Engineer: The site on this archaeal MobA-like NTP transferase domain-containing protein mixes greasy helical side chains, acidic groups and a strand with polar backbone atoms. How does a small helical binder cover the greasy part without leaving the polar groups unpartnered?

The target is MNQEQKALETEHRAWLMVKGCSAVVLAAGASVRLGQPKALVPVADTTLVGLAVRRLIAAGCSPVYVVTRQSLQFEVMLQCEGATVVVNKDPEQGRTGTLQQGLMAAMGDTGRLPRRLIIAPVDRPGWDVTHVRQLLSQSTTSTLSCNGKPGHPLILHSPDVETVLAAAPETPLRDLIAPAYVEVNAPHLSLNIDTQEDLTLLASIDFEVQF

The starting 73-residue minibinder is MTVEEKVQKVVDYLAERDPDLGQKVKEALEEFFRDSSAGPDDKAARARSLIRQAVRNDGFIPDAELIRLIEAI

This is the structural model for those sequences.
Amino acid sequence: MNQEQKALETEHRAWLMVKGCSAVVLAAGASVRLGQPKALVPVADTTLVGLAVRRLIAAGCSPVYVVTRQSLQFEVMLQCEGATVVVNKDPEQGRTGTLQQGLMAAMGDTGRLPRRLIIAPVDRPGWDVTHVRQLLSQSTTSTLSCNGKPGHPLILHSPDVETVLAAAPETPLRDLIAPAYVEVNAPHLSLNIDTQEDLTLLASIDFEVQF
Amino acid sequence: MTVEEKVQKVVDYLAERDPDLGQKVKEALEEFFRDSSAGPDDKAARARSLIRQAVRNDGFIPDAELIRLIEAI
């Protein structure tokens, strides 16, 4: 087999790996300091959760799960056309527990554990569709990085998927996986919506460039 | 029968069996219909999706009649 044939087969395999990748939006976090639900913060013509779902679908993720807390489920459903909303009844356990609920929903729907999964926290909107496509081209657990600082989303690959599912839900995700860094141009990758000042910064971002 | 009338049948069926779930679904769909400019087919698809998600997230075990009523929307 010549090098041209190997390159074409590699490109075709990469295209197939992009198709149908599951995604989980983590939307169950407490919003104490912000005084309003982070998932429902307005941005452009939608909300943070609506924007995350729209971007993941546009990047080719399917199915997309949004894991939220019981008190928000109906408001989140109204924002998330094309996604499936899952309730985490114990959101205080942390992000690993929230992610586990998304994995269990995906497994219940398909009869098998996903081999790979995009993970997008709702409070980190500083990425776009092209960044997710770069993650989808990775064959190992990887996260976005800008100027050497890791952020989100990340892609989880087996056996890290199994490791996360089997862990105690309180165990921080950083203690379970060690992602490779995918360096990207994302000047707002570190943006984490937690305070009123973060909302001011969010409003200052030029949506025609960043979203 | 309109999408809204078919939805009401599902809400009534749910409310007989689980009044709290029935009321919450009713309120969410009323907000959706009030705020939506979508056509009837898109409204029906969204309503079916919302009801199925709510039933699953509650742990309500649907019987054959509930499944039929949802699919008829």
């Amino acid at each position: 087999m010549n090098q041209e044939q190997k390159a074409l087969e590699t490109e075709h395999r990469a295209w197939l790996m992009v198709k149908g990748c599951s995604a989980v939006v983590l939307a169950a976090g407490a919003s104490v300091r912000l005084g309003q639900p982070k998932a429902l913060v307005p941005v452009a013509d939608t909300t943070l959760v609506g924007l995350a779902v729209r971007r993941l679908i546009a990047a080719g993720c399917s199915p997309v799960y949004v894991v939220t807390r019981q008190s928000l489920q109906f408001e989140v459903m109204l924002q998330c056309e094309g996604a499936t909303v899952v309730v985490n009844k114990d959101p205080e356990q942390g992000r690993t527990g929230t992610l586990q609920q998304g994995l269990m929903a995906a497994m219940g729907d398909t009869g098998r554990l996903p081999r790979r999964l995009i993970i997008a926290p709702v409070d980190r909107p500083g990425w776009d569709v092209t960044h997710v496509r770069q993650l989808l081209s990775q064959s190992t657990t990887s996260t976005l990085s800008c100027n050497g600082k890791p952020g989100h989303p990340l892609i989880l690959h087996s056996p890290d998927v199994e490791t996360v599912l089997a862990a105690a839900p309180e165990t921080p995700l950083r203690d379970l996986i060690a992602p490779a860094y995918v360096e990207v141009n994302a000047p707002h990758l570190s943006l984490n919506i937690d305070t009123q000042e973060d909302l001011t910064l969010l409003a200052s971002i030029d949506f025609e460039v960043q979203f | 029968m309109t999408v809204e009338e078919k939805v009401q049948k599902v809400v009534d069926y749910l409310a007989e069996r689980d009044p709290d779930l029935g009321q919450k679904v009713k309120e969410a769909l009323e907000e959706f219909f009030r705020d939506s400019s979508a056509g009837p087919d898109d409204k029906a698809a969204r309503a079916r999706s919302l009801i199925r998600q709510a039933v699953r997230n509650d742990g309500f075990i649907p019987d054959a009649e509930l499944i039929r009523l949802i699919e008829a929307i």

Analyst: At the start, binder helix 2 lies against the target's helical F74 and L78, while helix 3 runs past target M77 to the strand from T84 to V87. All the structures are computed, and each change in binding is a prediction model's rating of the interface, not a measurement. Every mutant is compared with its parent, the best design so far.

Engineer: What does F32→Y do, in binder helix 2?

Analyst: It scores far above the start and becomes the parent. Phenylalanine rests against target L78, whereas tyrosine, the same ring with a hydroxyl added, only grazes it. The contacts don't explain the gain.

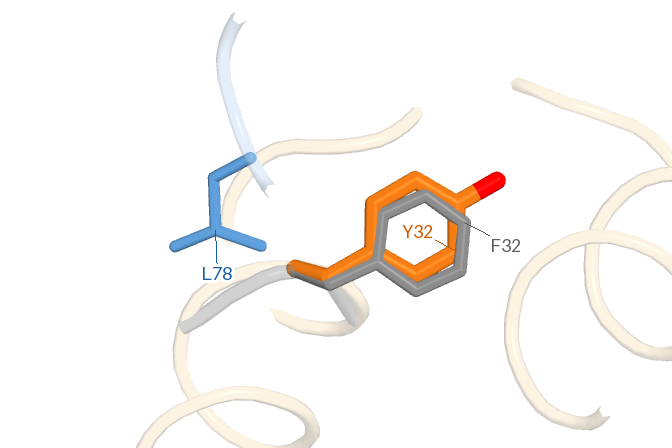
F32→Y beside target L78, with the old binder laid onto the new pose, the old side chain gray, the new one orange and the target blue. The close-ups each come from a single predicted structure, whose polar contacts are dashed; the text goes by what most predictions agree on, which may be fewer bonds.

Engineer: And L21→Y, in the same helix?

Analyst: That mutant scores far below the parent, so L21 stays. Leucine has no stable target contact, and tyrosine merely brushes target F74. Binder D58 gains hydrogen bonds to target Q70 and Q73, but binder L50 leaves F74 and binder Q53 leaves target T84. The larger ring may shift how helix 3 sits.

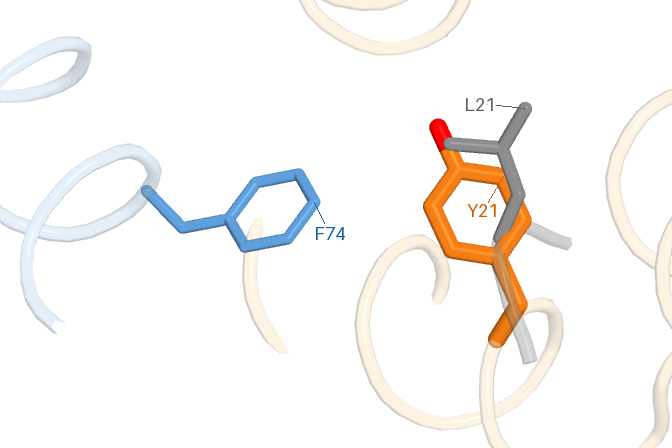
L21→Y with target F74.

Engineer: What about L50→E/N57→E, in helix 3?

Analyst: It scores far below the parent, with no reliably placed complex. In the parent, L50 touches target F74 and M77. Binder N57 hydrogen-bonds to target Q73 and the backbone of V85 and V87, and lies against V86 and V87. Glutamate would put charge beside greasy residues at 50 and remove the amide's hydrogen-bond donor at 57. Either could be costly.

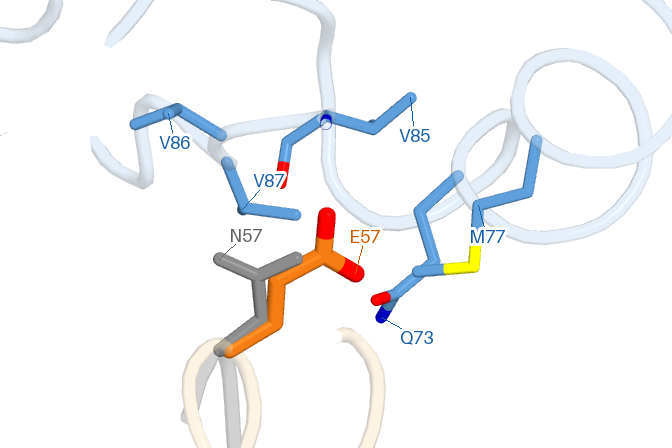
N57→E laid onto the parent's pose, with target Q73, M77 and V85 to V87.

Engineer: How does A28→L/D42→R fare?

Analyst: This pair scores above the parent, and both substitutions carry forward. In helix 2, alanine reaches only target F74, while leucine spans F74 and L78. In helix 3, D42 has no steady partner, while arginine forms a salt bridge with E81 in a target loop. Binder V25 and L50 lose contact with F74. Broader nonpolar contact at 28 and complementary charge at 42 may both help, but their shares can't be separated.

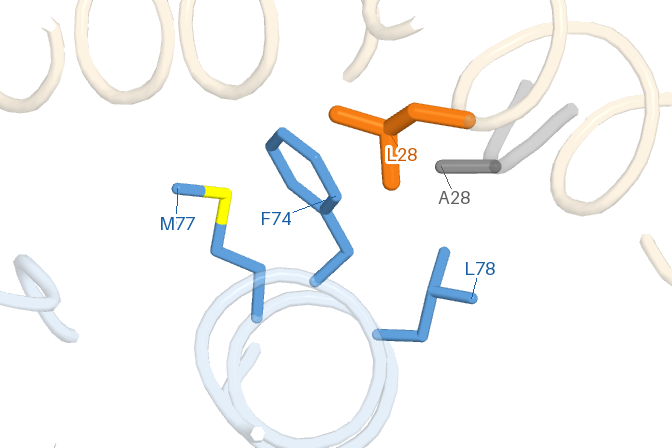
A28→L with target F74, M77 and L78.

Engineer: What happens with Q53→Y/A54→W, in helix 3?

Analyst: The mutant scores far below the parent, and its docking is uncertain. Binder Q53 normally contacts target M77 and T84 and hydrogen-bonds to the V85 backbone, while A54 just skims target F74 and M77. Two bulky rings plausibly crowd this spot, besides removing the glutamine amide.

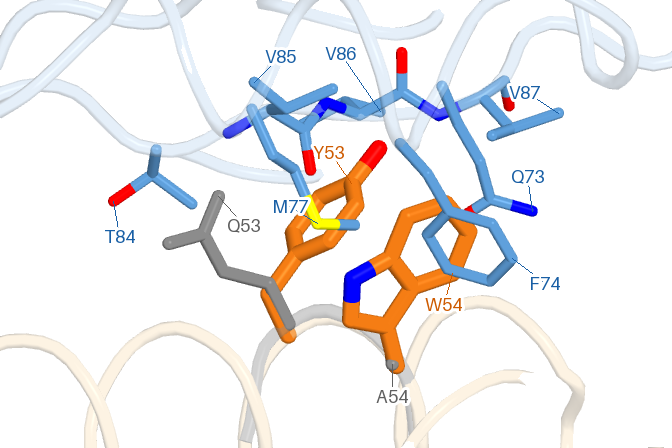
Q53→Y/A54→W laid onto the parent's pose, with target residues including F74, M77, T84 and V85.

Engineer: And R46→H/R56→G, along that helix?

Analyst: Far below the parent, again without a trustworthy pose. The parent's R46 hydrogen-bonds to the backbone of target M77 and L78 and leans on E81, while R56 pairs with target D109. Histidine is shorter and mostly neutral, and glycine has no side chain and can loosen a helix, so both attachments are probably weakened.

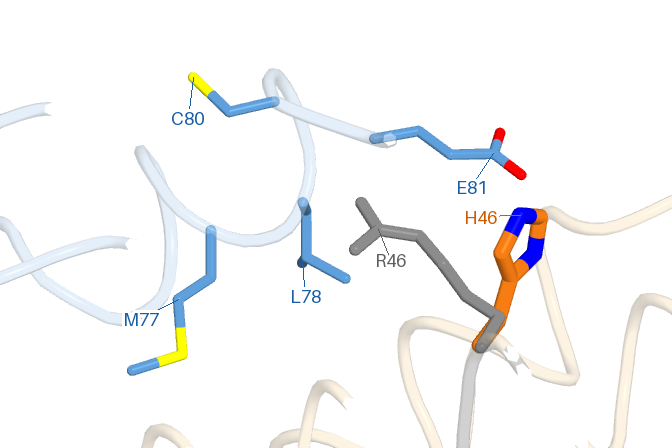
R46→H laid onto the parent's pose, with target M77, L78, C80 and E81.

Engineer: What does R56→K/N57→I give?

Analyst: It scores far below the parent. Lysine makes only glancing contact with target D109, where arginine has a salt bridge. Isoleucine lies against target M77, V85 and V87, but its side chain cannot make asparagine's hydrogen bonds. Binder L50 picks up target L78, and binder Q53 loses T84. Greasy contact seems a poor exchange for those polar bonds.

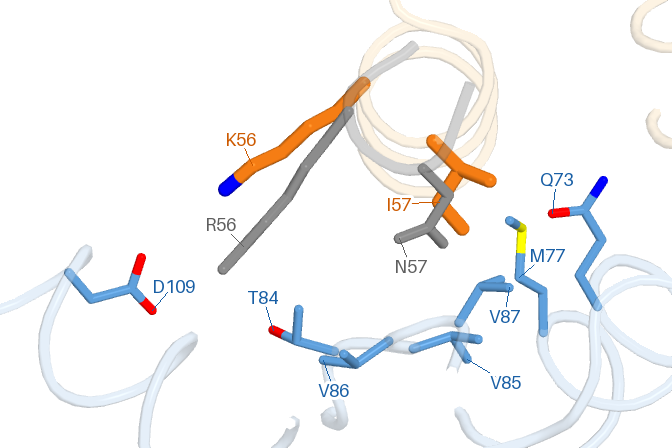
R56→K/N57→I with target residues including Q73, M77, V85, V87 and D109.

Engineer: How about K24→F/R42→E?

Analyst: It scores about level with the parent and is not kept. In helix 2, lysine touches only target F74, while phenylalanine covers Q73, F74 and M77. Binder E27, L28 and N57 add packing against F74, M77 and Q73 respectively, though R46 loses its bond to the L78 backbone. Meanwhile, E42 replaces the salt bridge to target E81 with a nearby like charge. Better packing and repulsion may cancel.

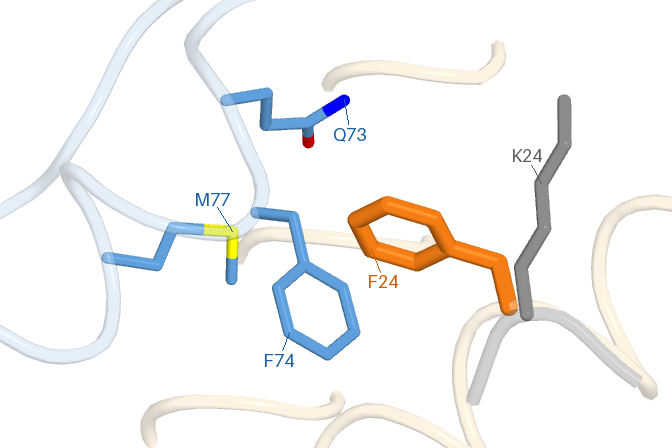
K24→F with target Q73, F74 and M77.

Engineer: And K24→L/L28→W, both in helix 2?

Analyst: That pair scores far below the parent. Leucine at 24 gives up lysine's contact with target F74. Tryptophan at 28 keeps F74 but trades L78 for Q73 and M77. Binder E31 also moves from L78 to F74, and binder Q53 comes off T84. The big indole may displace the helix, though the loss at 24 could matter too.

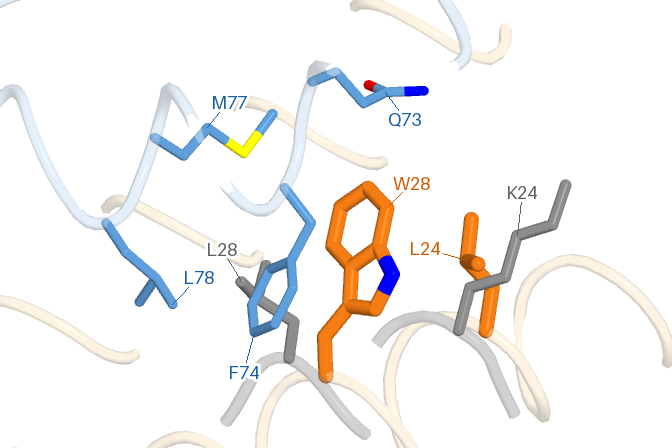
K24→L/L28→W with target Q73, F74, M77 and L78.

Engineer: What about K24→F/D35→R, in the same helix?

Analyst: It scores above the parent and takes its place. Phenylalanine again extends lysine's F74 contact to target Q73 and M77. D35 has no lasting target contact, whereas arginine forms a salt bridge with target E75 and rests on L78. Binder E27 and E31 gain F74, L28 gains M77, and R46 loses its L78 backbone bond. F24 is never changed in alone, but its two mutants suggest that the accompanying charge matters near these target acids.

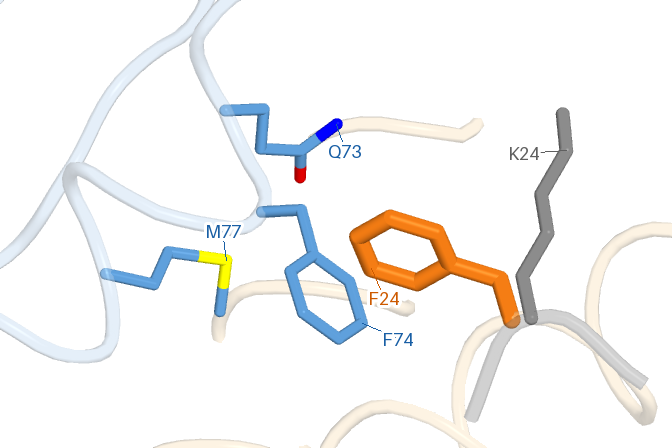
K24→F with target Q73, F74 and M77.

Engineer: How does R46→H/N57→W do?

Analyst: It scores far below the new parent. Histidine still touches target E81 but lacks arginine's hydrogen bond to the M77 backbone. Tryptophan lies against target Q70, Q73 and V87, without asparagine's bonds to Q73 and the strand. Both substitutions remove bonds to the target backbone, a likely reason for the drop.

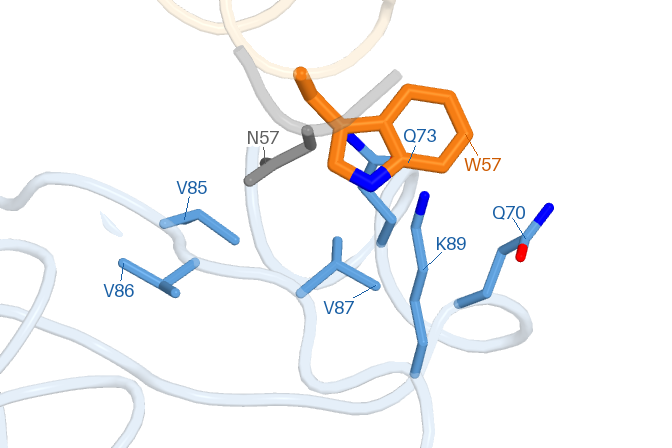
N57→W with target Q70, Q73, V85 to V87 and K89.

Engineer: And E31→M, in helix 2?

Analyst: The score is essentially unchanged, so E31 stays. Both side chains contact target F74 and L78, although binder R35 slips off L78 in the mutant. Glutamate's carbon stem may already supply the useful packing here.

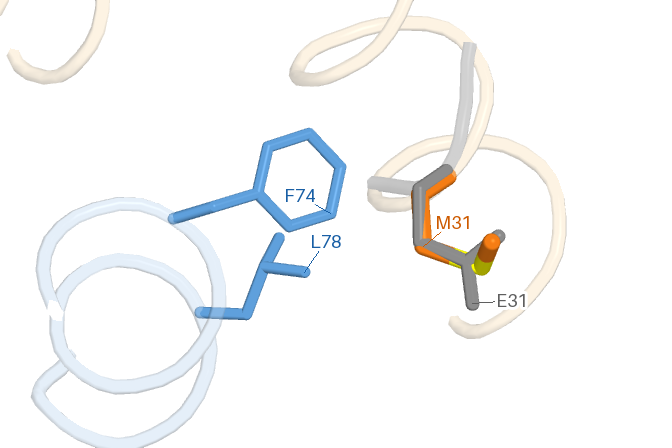
E31→M with target F74 and L78.

Engineer: What comes of R56→D/N57→F?

Analyst: A score far below the parent's. Aspartate loses the salt bridge to target D109, whose charge it shares. Phenylalanine touches target Q73, V87 and K89 but makes none of asparagine's hydrogen bonds, and binder R35 loses L78. Either polar loss could account for the result.

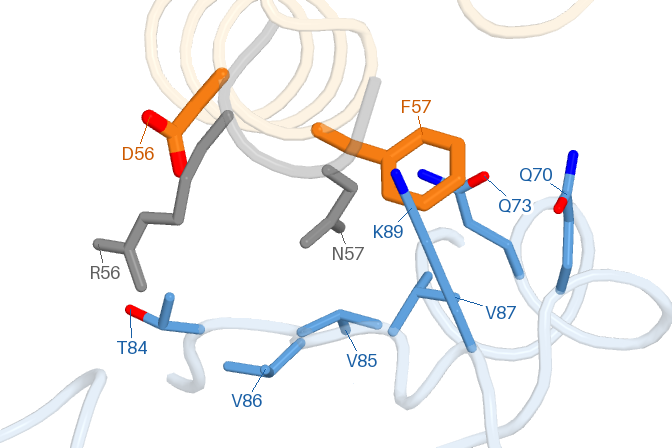
R56→D/N57→F with target residues including Q73, V85, V87 and K89.

Engineer: What about E27→A/R56→K?

Analyst: It roughly ties with the parent, which is retained. Alanine in helix 2 touches target F74 as glutamate does, and lysine here preserves the salt bridge to target D109. That hints that isoleucine is the larger problem in R56→K/N57→I, although the parents differ.

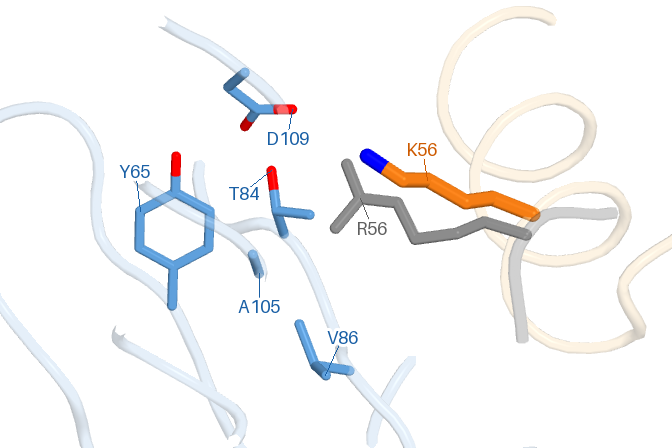
R56→K with target Y65, T84, V86, A105 and D109.

Engineer: And D18→A/R34→A?

Analyst: This mutant scores about the same as the parent and isn't carried forward. Binder position 18 sits in a loop and 34 in helix 2. Neither holds a target contact before or after, which fits the flat result.

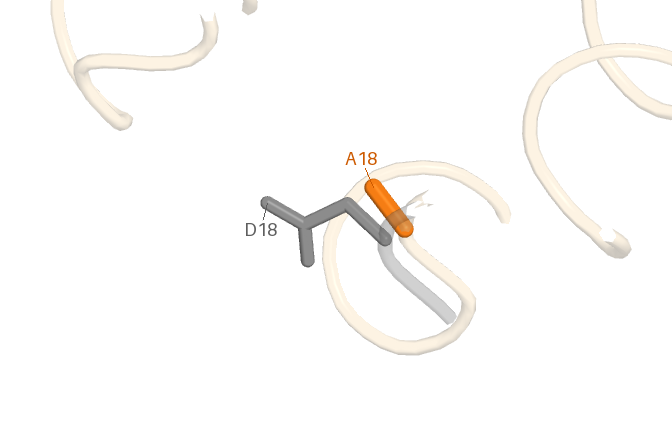
D18→A, with no target residue near enough to draw.

Engineer: Which design comes out best overall?

Analyst: The one carrying K24→F/A28→L/F32→Y/D35→R/D42→R. It scores far above the start, with a confidently predicted interface.

Its sequence is MTVEEKVQKVVDYLAERDPDLGQFVKELLEEYFRRSSAGPDRKAARARSLIRQAVRNDGFIPDAELIRLIEAI

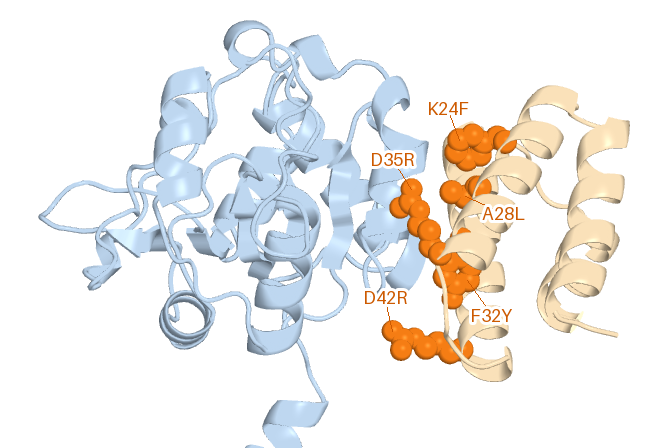
The final complex, with the target pale blue, the binder pale orange and side chains that differ from the start as orange spheres.

Engineer: So what does this target want from a binder?

Analyst: On helix 2, the predictions favor nonpolar cover for target F74, M77 and L78, supplied by aromatic F24 and medium-sized L28. Positions 27 and 31 tolerate alanine and methionine respectively, and tyrosine is preferred to phenylalanine at 32 for unclear reasons. Around that patch, they favor positive side chains facing target acids: R35 with E75, R42 with E81, and arginine or possibly lysine at 56 with D109.

On helix 3, they favor keeping nonpolar L50 against target M77, along with R46, Q53 and N57, which hydrogen-bond to the target backbone. Every mutant replacing one of those three scores far below its parent, though always with a second substitution present. The predictions argue against trading those bonds for greasy bulk, putting acids at 50 and 57 together, or introducing large rings at 21, 28 or 54, with only 21 tested alone.